Variants of an antibody Fv against AlpA

The target was the prophage CP4-57 regulatory protein AlpA, from Gammaproteobacteria.

Target sequence: MKIQTTTFIPVQRKPKDRLVRERECRAITGLARQRRWELEKQGKFPKRVYLGKRSVAWRLSDLEKWIEEVSENGLI

Starting Fv, numbered sequentially along each chain: VH: QITLKESGPTLVKPTQTLTLTCTFSGFSPSGYIVRDSWIRQPPGKALEWLALINLHGYALNNPSLKSRLTVTKDTSKNQVVLTMTNMDPVDTATYYCARLDIDTQDEYWGQGTLVTVSS VL: DIQMTQSPSSLSTSVGDRVTITCRASQGINKDLAWYQQKPGKAPKLLIYEASSLASGVASRFSGSGSGTDFTFTISSLQPEDVATYFCQQSYFPARTFGQGTKLEIK

Modelled complex:
């Protein structure tokens, strides 16, 4: 006789991707603007998204991926 | 004004796992952007940064301690938790939590808790 | 790992004197440096961030300067309540590093 179990797999809401600005980017990454720019030039930080002439942002999903890479591999 | 309090055991035996909780209390404005940290200081010695955890719950650990540290955040409980495995007498220190307000650049510290590691 | 070296290790001077403490990074860190004050038995307090910016509520007698590898912390006129140990901290890497500290005393 087979015991039938119902496995509950919680539906985890995926965070909606969004754009974050400079202040939140600093909070997320722990890095100042000049350091992030240096890393971006080396291909080691997510590229900026331009919202206007002097308005930049980053995709939250790109920052999260970057954090995971830094956490796994140590400092870049 | 936000206040922070570290809580957990003050005496730990070698090889045991330390769990410390930082509890935040006090008024915070809506939309508050923060980054939280754990720092320790052996008696009479320099400060040593252990980890940060961002507002989205991702942690970055001191690479010299990386495999020993886990930091988590529960915003519903206003808590940040440090877990540190395989404690050794050299880990005897005062442990602090801190919160940085990104907008004001104000940084708030708990009073610290002394953790003694001895047999 | 970035080494942060402070000079001097300790300093004894008089009320009203100008105090200068230096911090040297083992590599360039832009202006990603903070200064902390720690009074005996208390948690550290952030005084200066980004090398030269005063934290909220910090007295104007405190100042910082420098970029790259060489940084200076100054108290323009020492007050009795400034007796403390002072630490620099780099934030150029996500993993922060503190200097070893400078103990400041009054003669």
């Amino acid at each position: 006789m087979k015991i039938q179990t119902t496995t509950f797999i919680p539906v985890q809401r995926k965070p909606k991707d969004r754009l974050v600005r400079e202040r939140e980017c600093r909070a997320i990454t722990g890095l100042a603007r000049q350091r992030r720019w240096e890393l971006e030039k080396q291909g080691k930080f997510p590229k900026r998204v331009y919202l206007g002439k002097r308005s930049v942002a980053w995709r939250l999903s790109d920052l999260e991926k970057w954090i995971e890479e830094v956490s796994e591999n140590g400092l870049i | 004004q936000i206040t922070l309090k570290e809580s957990g055991p003050t005496l730990v035996k070698p090889t045991q796992t330390l769990t410390l909780t930082c509890t935040f209390s006090g008024f915070s404005p809506s939309g508050y952007i923060v980054r939280d940290s754990w720092i320790r200081q052996p008696p009479g010695k320099a400060l040593e940064w252990l980890a940060l955890i961002n507002l989205h719950g991702y942690a970055l650990n001191n690479p010299s301690l990386k495999s020993r540290l886990t930091v988590t955040k529960d915003t519903s409980k206003n808590q940040v938790v440090l877990t540190m495995t395989n404690m050794d007498p050299v880990d005897t220190a005062t442990y602090y939590c801190a919160r940085l307000d990104i907008d004001t650049q104000d940084e708030y510290w708990g009073q610290g808790t002394l953790v003694t590691v001895s047999s | 790992d970035i080494q942060m070296t402070q000079s001097p290790s300790s300093l004894s001077t008089s009320v009203g004197d100008r105090v200068t403490i230096t911090c040297r990074a083992s590599q360039g860190i832009n202006k990603d440096l903070a200064w902390y004050q720690q009074k005996p038995g208390k948690a550290p307090k952030l005084l200066i961030y980004e090398a030269s910016s005063l934290a909220s509520g910090v007295a104007s007698r405190f100042s910082g300067s420098g970029s790259g590898t060489d940084f200076t912390f100054t108290i323009s006129s020492l007050q009795p309540e400034d007796v403390a140990t002072y630490f620099c901290q780099q934030s150029y890497f996500p993993a922060r590093t503190f200097g070893q500290g400078t103990k400041l005393e009054i003669k």

All structures and binding effects described here were computed, and none was measured.

The first candidate carried histidine in place of heavy Arg35. Against the target, this form was predicted to perform worse than the starting Fv, which served as the baseline. The arginine, in CDR-H1, had hydrogen-bonded to the backbone of target Arg26 and rested against target Gly30. Histidine is shorter and mostly uncharged, so it may have been a poorer partner for the backbone in this setting, but the candidate could not be placed reliably on the target.

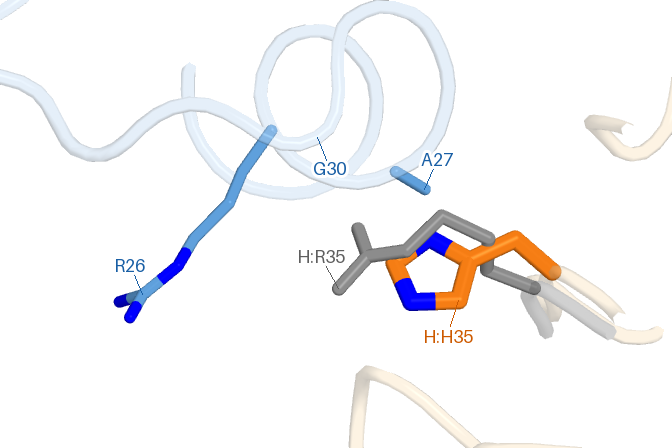
Histidine (orange) in place of heavy Arg35 (gray), with target Arg26, Ala27 and Gly30 in blue. Dashes in these pictures mark polar contacts in a single prediction; a bond that most other predictions lack is treated as absent in the text.

The second candidate had serine in place of heavy Arg35. There was reason to expect that this swap made binding weaker. No dependable pose emerged, although a small hydroxyl side chain would plausibly struggle both to reach the backbone of target Arg26 and to cover Gly30. Arginine was retained.

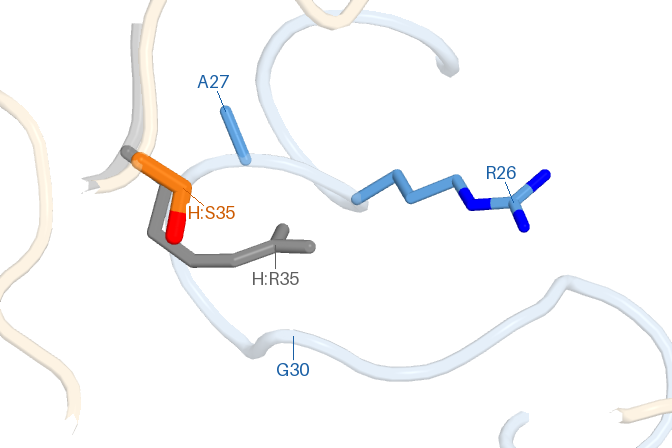
Serine in place of heavy Arg35, beside target Arg26, Ala27 and Gly30.

Next came leucine in place of heavy Ala59, in CDR-H2. Here the swap lowered predicted binding. The alanine had only grazed target Ser71, and the leucine's position was uncertain, so the contacts did not explain the loss. The baseline was unchanged.

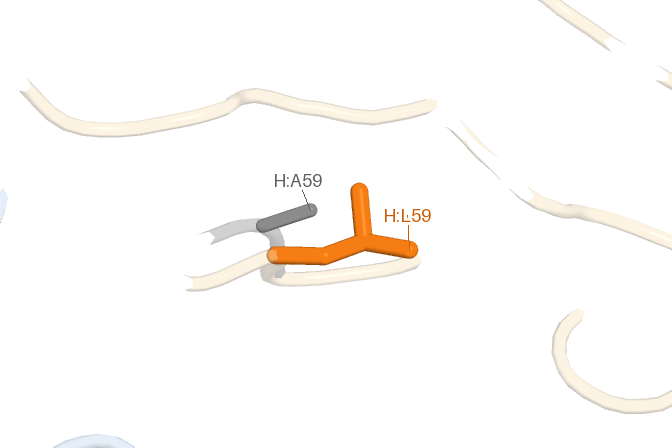
Leucine in place of heavy Ala59, overlaid on the baseline pose, with no target residue near enough to be drawn.

The fourth candidate combined phenylalanine in place of heavy Tyr58 with lysine in place of heavy Leu60. With both swaps present, computed binding was far weaker than for the baseline. These CDR-H2 residues had lain along a target helix, the tyrosine against Glu64, Ile67 and Glu68 and the leucine against Val70 and Ser71. Removing a hydroxyl or bringing a charge to a partly nonpolar surface could each have been costly. The effects were not separated, and the new contacts were unresolved.

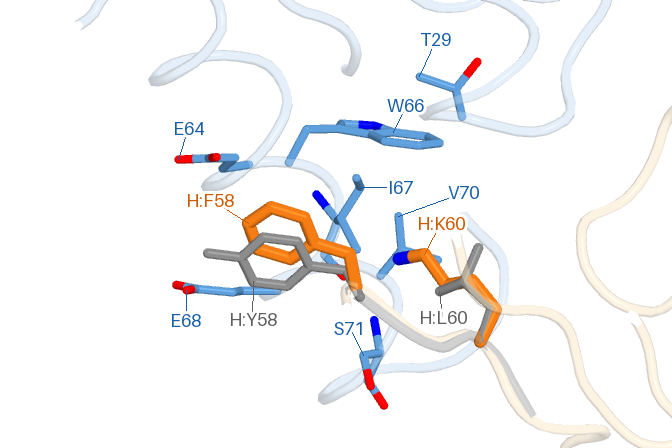
Phenylalanine in place of heavy Tyr58 and lysine in place of heavy Leu60, overlaid on the baseline pose near target Glu64, Ile67, Glu68, Val70 and Ser71.

The fifth candidate put aspartate in place of light Tyr92, in CDR-L3. This form was predicted to perform far worse against the target than the baseline. The tyrosine had hydrogen-bonded to target Arg35 and Glu38 while lying against that arginine. No trustworthy pose was obtained, but aspartate lacks the ring and its reach, and repulsion from Glu38 may have outweighed any attraction to the arginine.

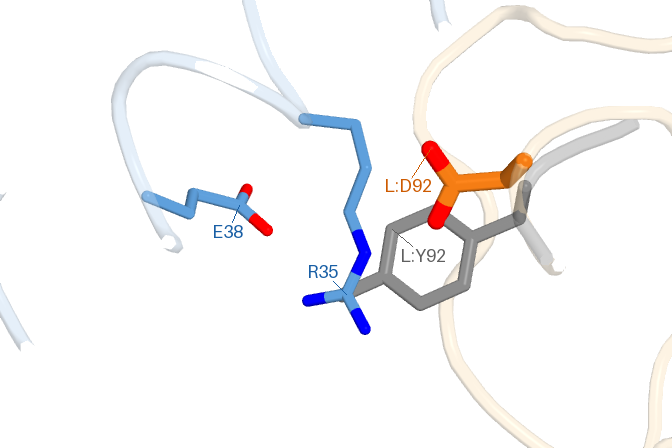
Aspartate in place of light Tyr92, overlaid on the baseline pose beside target Arg35 and Glu38.

Alanine in place of heavy Leu60 was then paired with aspartate in place of light Asn30. There was reason to expect much weaker binding from this pair. The asparagine, in CDR-L1, had hydrogen-bonded to target Gln34 and Glu38, whereas a charged aspartate side chain cannot donate such bonds and would tend to repel the glutamate. Alanine also offered less surface than leucine to target Val70 and Ser71. Both explanations remained inferences, since the swaps came together and the complex was poorly defined.

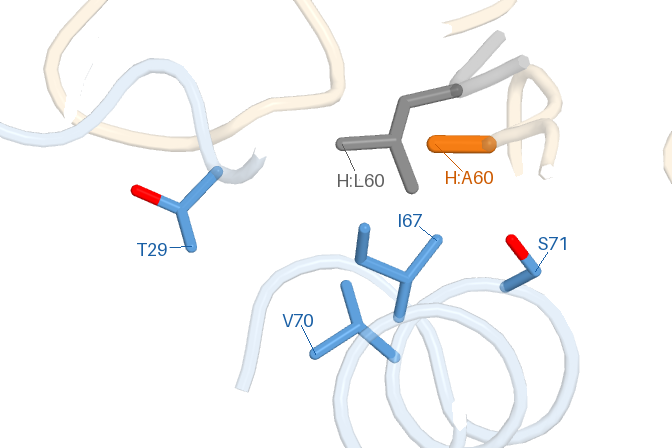
Alanine in place of heavy Leu60, with target Thr29, Ile67, Val70 and Ser71.

The seventh candidate carried glutamate in place of heavy Asp103 and histidine in place of light Asn30. Here the swaps sharply lowered modelled binding. The aspartate, in CDR-H3, had formed a salt bridge with target Arg23. Glutamate kept the charge but added length, while histidine put a bulkier ring where the asparagine had met target Gln34 and Glu38. Either could have upset the geometry of these polar contacts, though there was no reliable structure to show it.

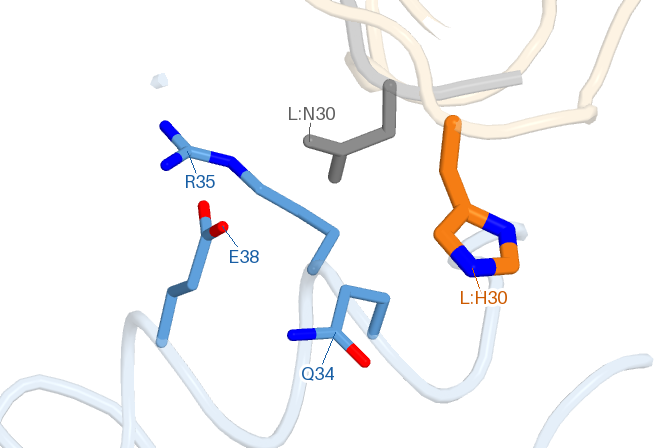
Histidine in place of light Asn30, with target Gln34, Arg35 and Glu38.

The eighth candidate joined histidine in place of heavy Arg35 to tyrosine in place of heavy Leu55. With these swaps, predicted binding was far weaker than for the baseline. The leucine, in CDR-H2, had made only glancing contact with target Glu24, Ala27 and Ile28. Because the histidine alone had cost less, the tyrosine probably added to the loss. Its ring may have crowded this target helix, although its placement was uncertain.

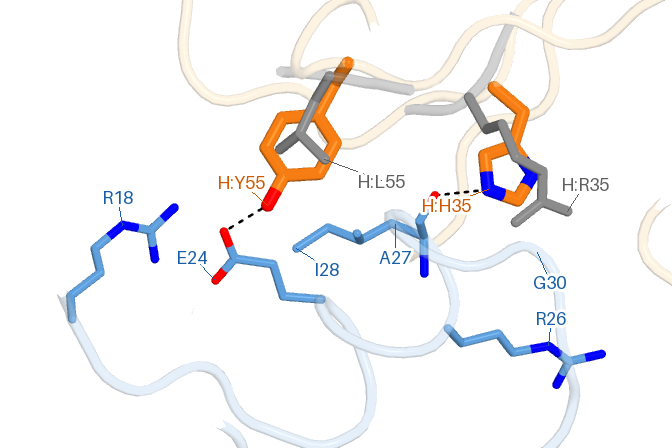
Tyrosine in place of heavy Leu55 and histidine in place of heavy Arg35, near target Glu24, Arg26, Ala27, Ile28 and Gly30.

Arginine in place of heavy His56 was next combined with valine in place of heavy Leu60. Against the target, this form was computed to perform far worse than the baseline. The histidine, in CDR-H2, had hydrogen-bonded to target Glu24 and nestled against target Ile28 and Leu60. A long, positive side chain might have fitted poorly there, particularly near target Arg18. The new contacts could not be assigned, and the valine's share was unknown.

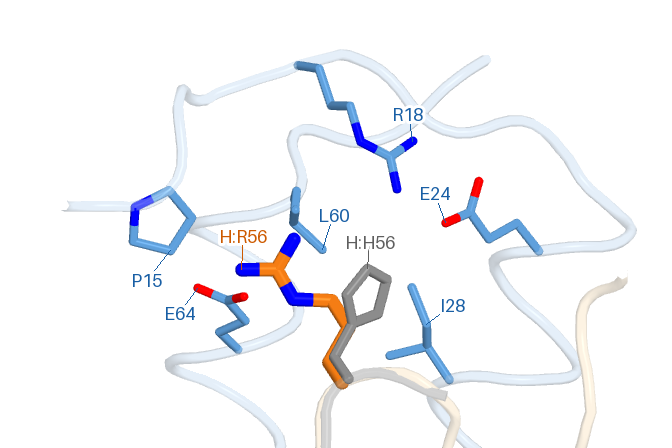
Arginine in place of heavy His56, overlaid on the baseline pose near target Arg18, Glu24, Ile28 and Leu60.

The tenth candidate had lysine in place of heavy Arg35. There was reason to expect that the swap made binding far weaker. Positive charge alone therefore seemed insufficient beside target Arg26 and Gly30. The pose was unresolved, but lysine's compact amine may have been a poor substitute for arginine's flat, hydrogen-bonding end group. The starting Fv was still the baseline.

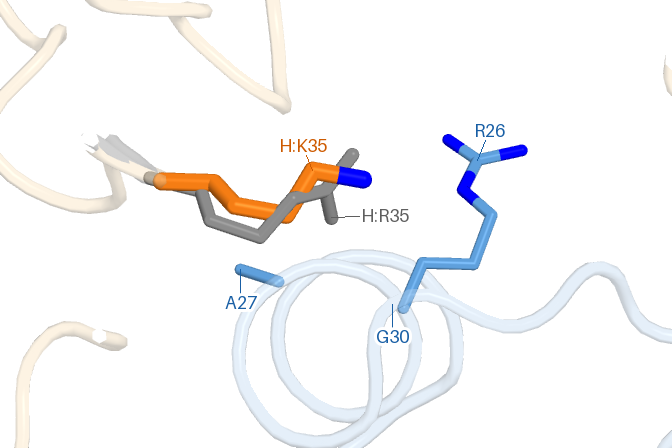
Lysine in place of heavy Arg35, overlaid on the baseline pose with target Arg26, Ala27 and Gly30.

The next candidate put proline in place of heavy Leu55. Here the swap raised predicted binding. Where leucine had merely brushed target Glu24, Ala27 and Ile28, proline packed against Ala27 and Ile28. Its compact nonpolar ring plausibly suited this patch of helix, and its restricted backbone may have steadied CDR-H2. This candidate became the baseline.

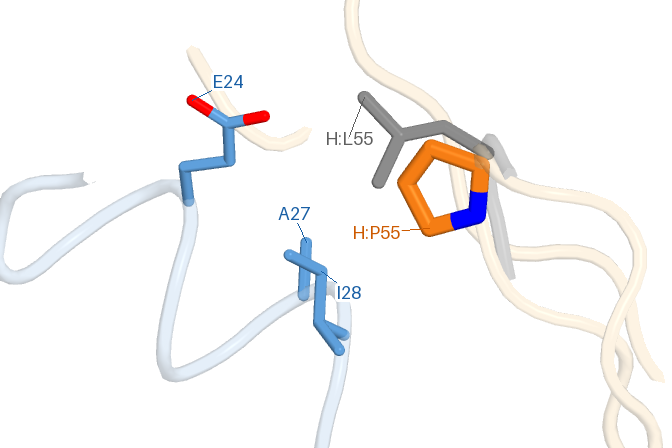
Proline in place of heavy Leu55, with target Glu24, Ala27 and Ile28.

Histidine in place of heavy Arg35 was then tried with isoleucine in place of light Phe93, in CDR-L3. With both present, modelled binding was about the same as for the baseline. The histidine hydrogen-bonded to the backbone of target Arg26 and Ala27 and leaned on Ala27 instead of Gly30. The isoleucine met target Ile76, as the phenylalanine had in this baseline. Histidine could thus reach the target backbone, but whether heavy Pro55 accommodated it or the isoleucine offset a loss was unclear. Neither swap was kept.

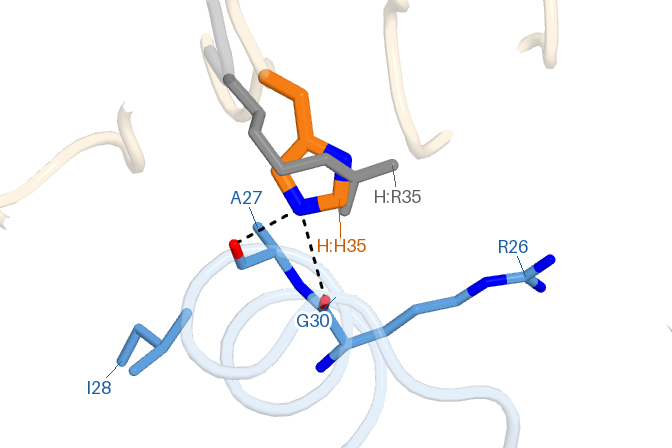
Histidine in place of heavy Arg35, with target Arg26, Ala27, Ile28 and Gly30.

The thirteenth candidate carried threonine in place of light Phe93. This form was predicted to perform better against the target than the baseline. Threonine preserved the contact with target Ile76, while elsewhere the heavy framework residue Lys66 gained a hydrogen bond to the backbone of target Ser71 and recovered its original one to the backbone of Glu72. The smaller side chain may have helped indirectly, by letting the Fv settle differently. The swap was carried forward.

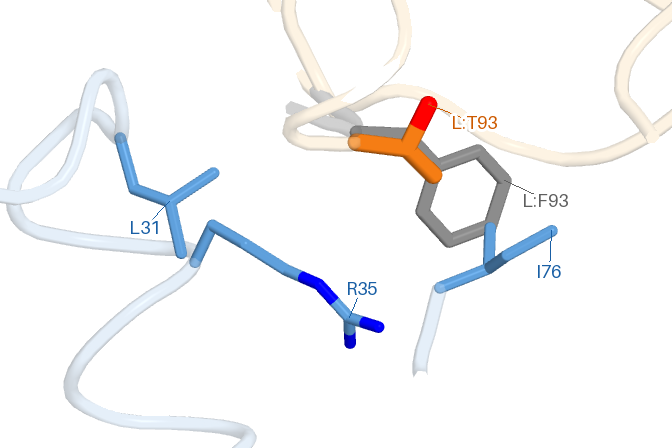
Threonine in place of light Phe93, with target Leu31, Arg35 and Ile76.

Glycine in place of heavy Tyr58 was next paired with valine in place of heavy Leu60. There was reason to expect that the pair made binding stronger. Local contact nevertheless shrank. In the baseline, the tyrosine had lain against target Glu64 and Ile67, and the leucine against Ile67, Val70 and Ser71; glycine scarcely reached Ile67, and valine packed against Ile67 alone. Heavy Lys66 also lost its bond to the backbone of target Ser71. However, heavy Arg35 gained a hydrogen bond to the backbone of target Ala27, and light Pro94 came against target Trp66. A less bulky CDR-H2 may have allowed a better overall fit, although neither swap could be credited alone. Both entered the baseline.

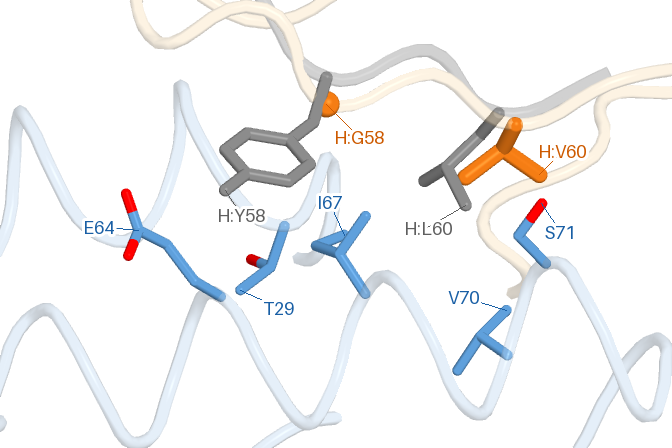
Valine in place of heavy Leu60 and glycine in place of heavy Tyr58, near target Glu64, Ile67, Val70 and Ser71.

The fifteenth candidate had leucine in place of heavy Asp103. Here the swap greatly lowered computed binding. Leucine cannot form the aspartate's salt bridge with target Arg23, which was the likely cause, although the variant gave no dependable pose. Aspartate was retained.

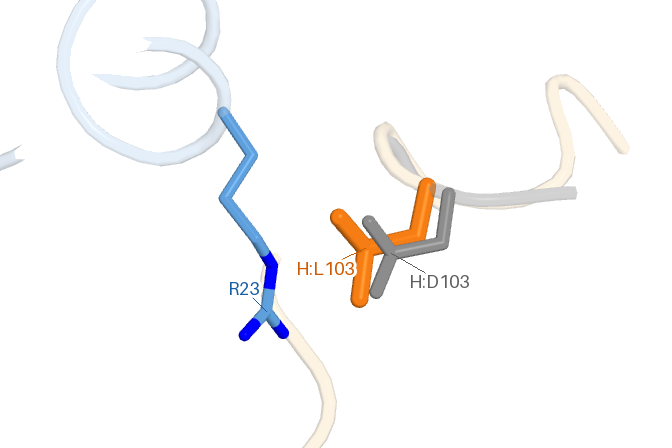
Leucine in place of heavy Asp103, overlaid on the baseline pose beside target Arg23.

The best design overall was the fourteenth candidate, which differed from the start by heavy Pro55, Gly58 and Val60 and light Thr93. It was predicted to bind far better than the starting Fv, and its interface was modelled with confidence.

Final Fv: VH: QITLKESGPTLVKPTQTLTLTCTFSGFSPSGYIVRDSWIRQPPGKALEWLALINPHGGAVNNPSLKSRLTVTKDTSKNQVVLTMTNMDPVDTATYYCARLDIDTQDEYWGQGTLVTVSS VL: DIQMTQSPSSLSTSVGDRVTITCRASQGINKDLAWYQQKPGKAPKLLIYEASSLASGVASRFSGSGSGTDFTFTISSLQPEDVATYFCQQSYTPARTFGQGTKLEIK

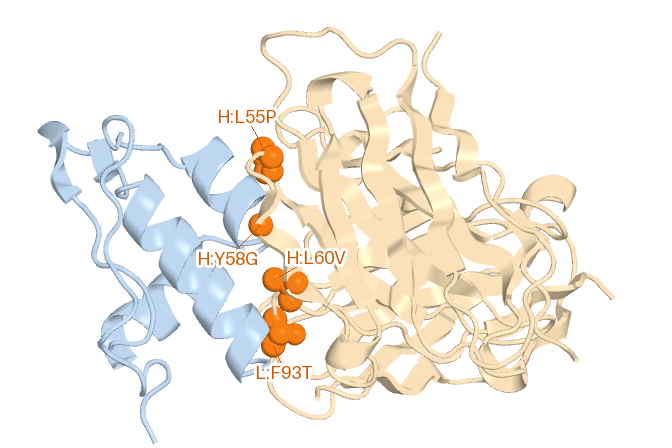
The final complex, with the target in pale blue, the Fv in pale orange and the side chains that differ from the start as orange spheres.

Taken together, the predictions favored a heavy chain that gripped the target from Arg23 to Gly30. Heavy Asp103 supplied a short acidic partner for target Arg23, heavy Arg35 and Asn54 hydrogen-bonded to the target backbone, and heavy His56 bonded to target Arg18 and Glu24. Heavy Ile33, Pro55 and Ile102 added nonpolar packing. In the light chain, the favored partners for target Gln34, Arg35 and Glu38 were the neutral hydrogen-bonding residues Asn30 and Tyr92. Light Arg96 bonded to the backbone of target Gly30, and light Pro94 sat against target Leu31, Trp66 and Val70.

The predictions also favored compact residues at several sites: proline at heavy 55, glycine and valine together at heavy 58 and 60, and threonine at light 93. They disfavored lysine or serine at heavy 35, leucine at heavy 59 or 103, and aspartate at light 92, while histidine at heavy 35 was tolerated only alongside other changes. Replacements of light Asn30 and heavy His56 also fared poorly, but only paired swaps tested them, so the case for preserving those residues was less direct.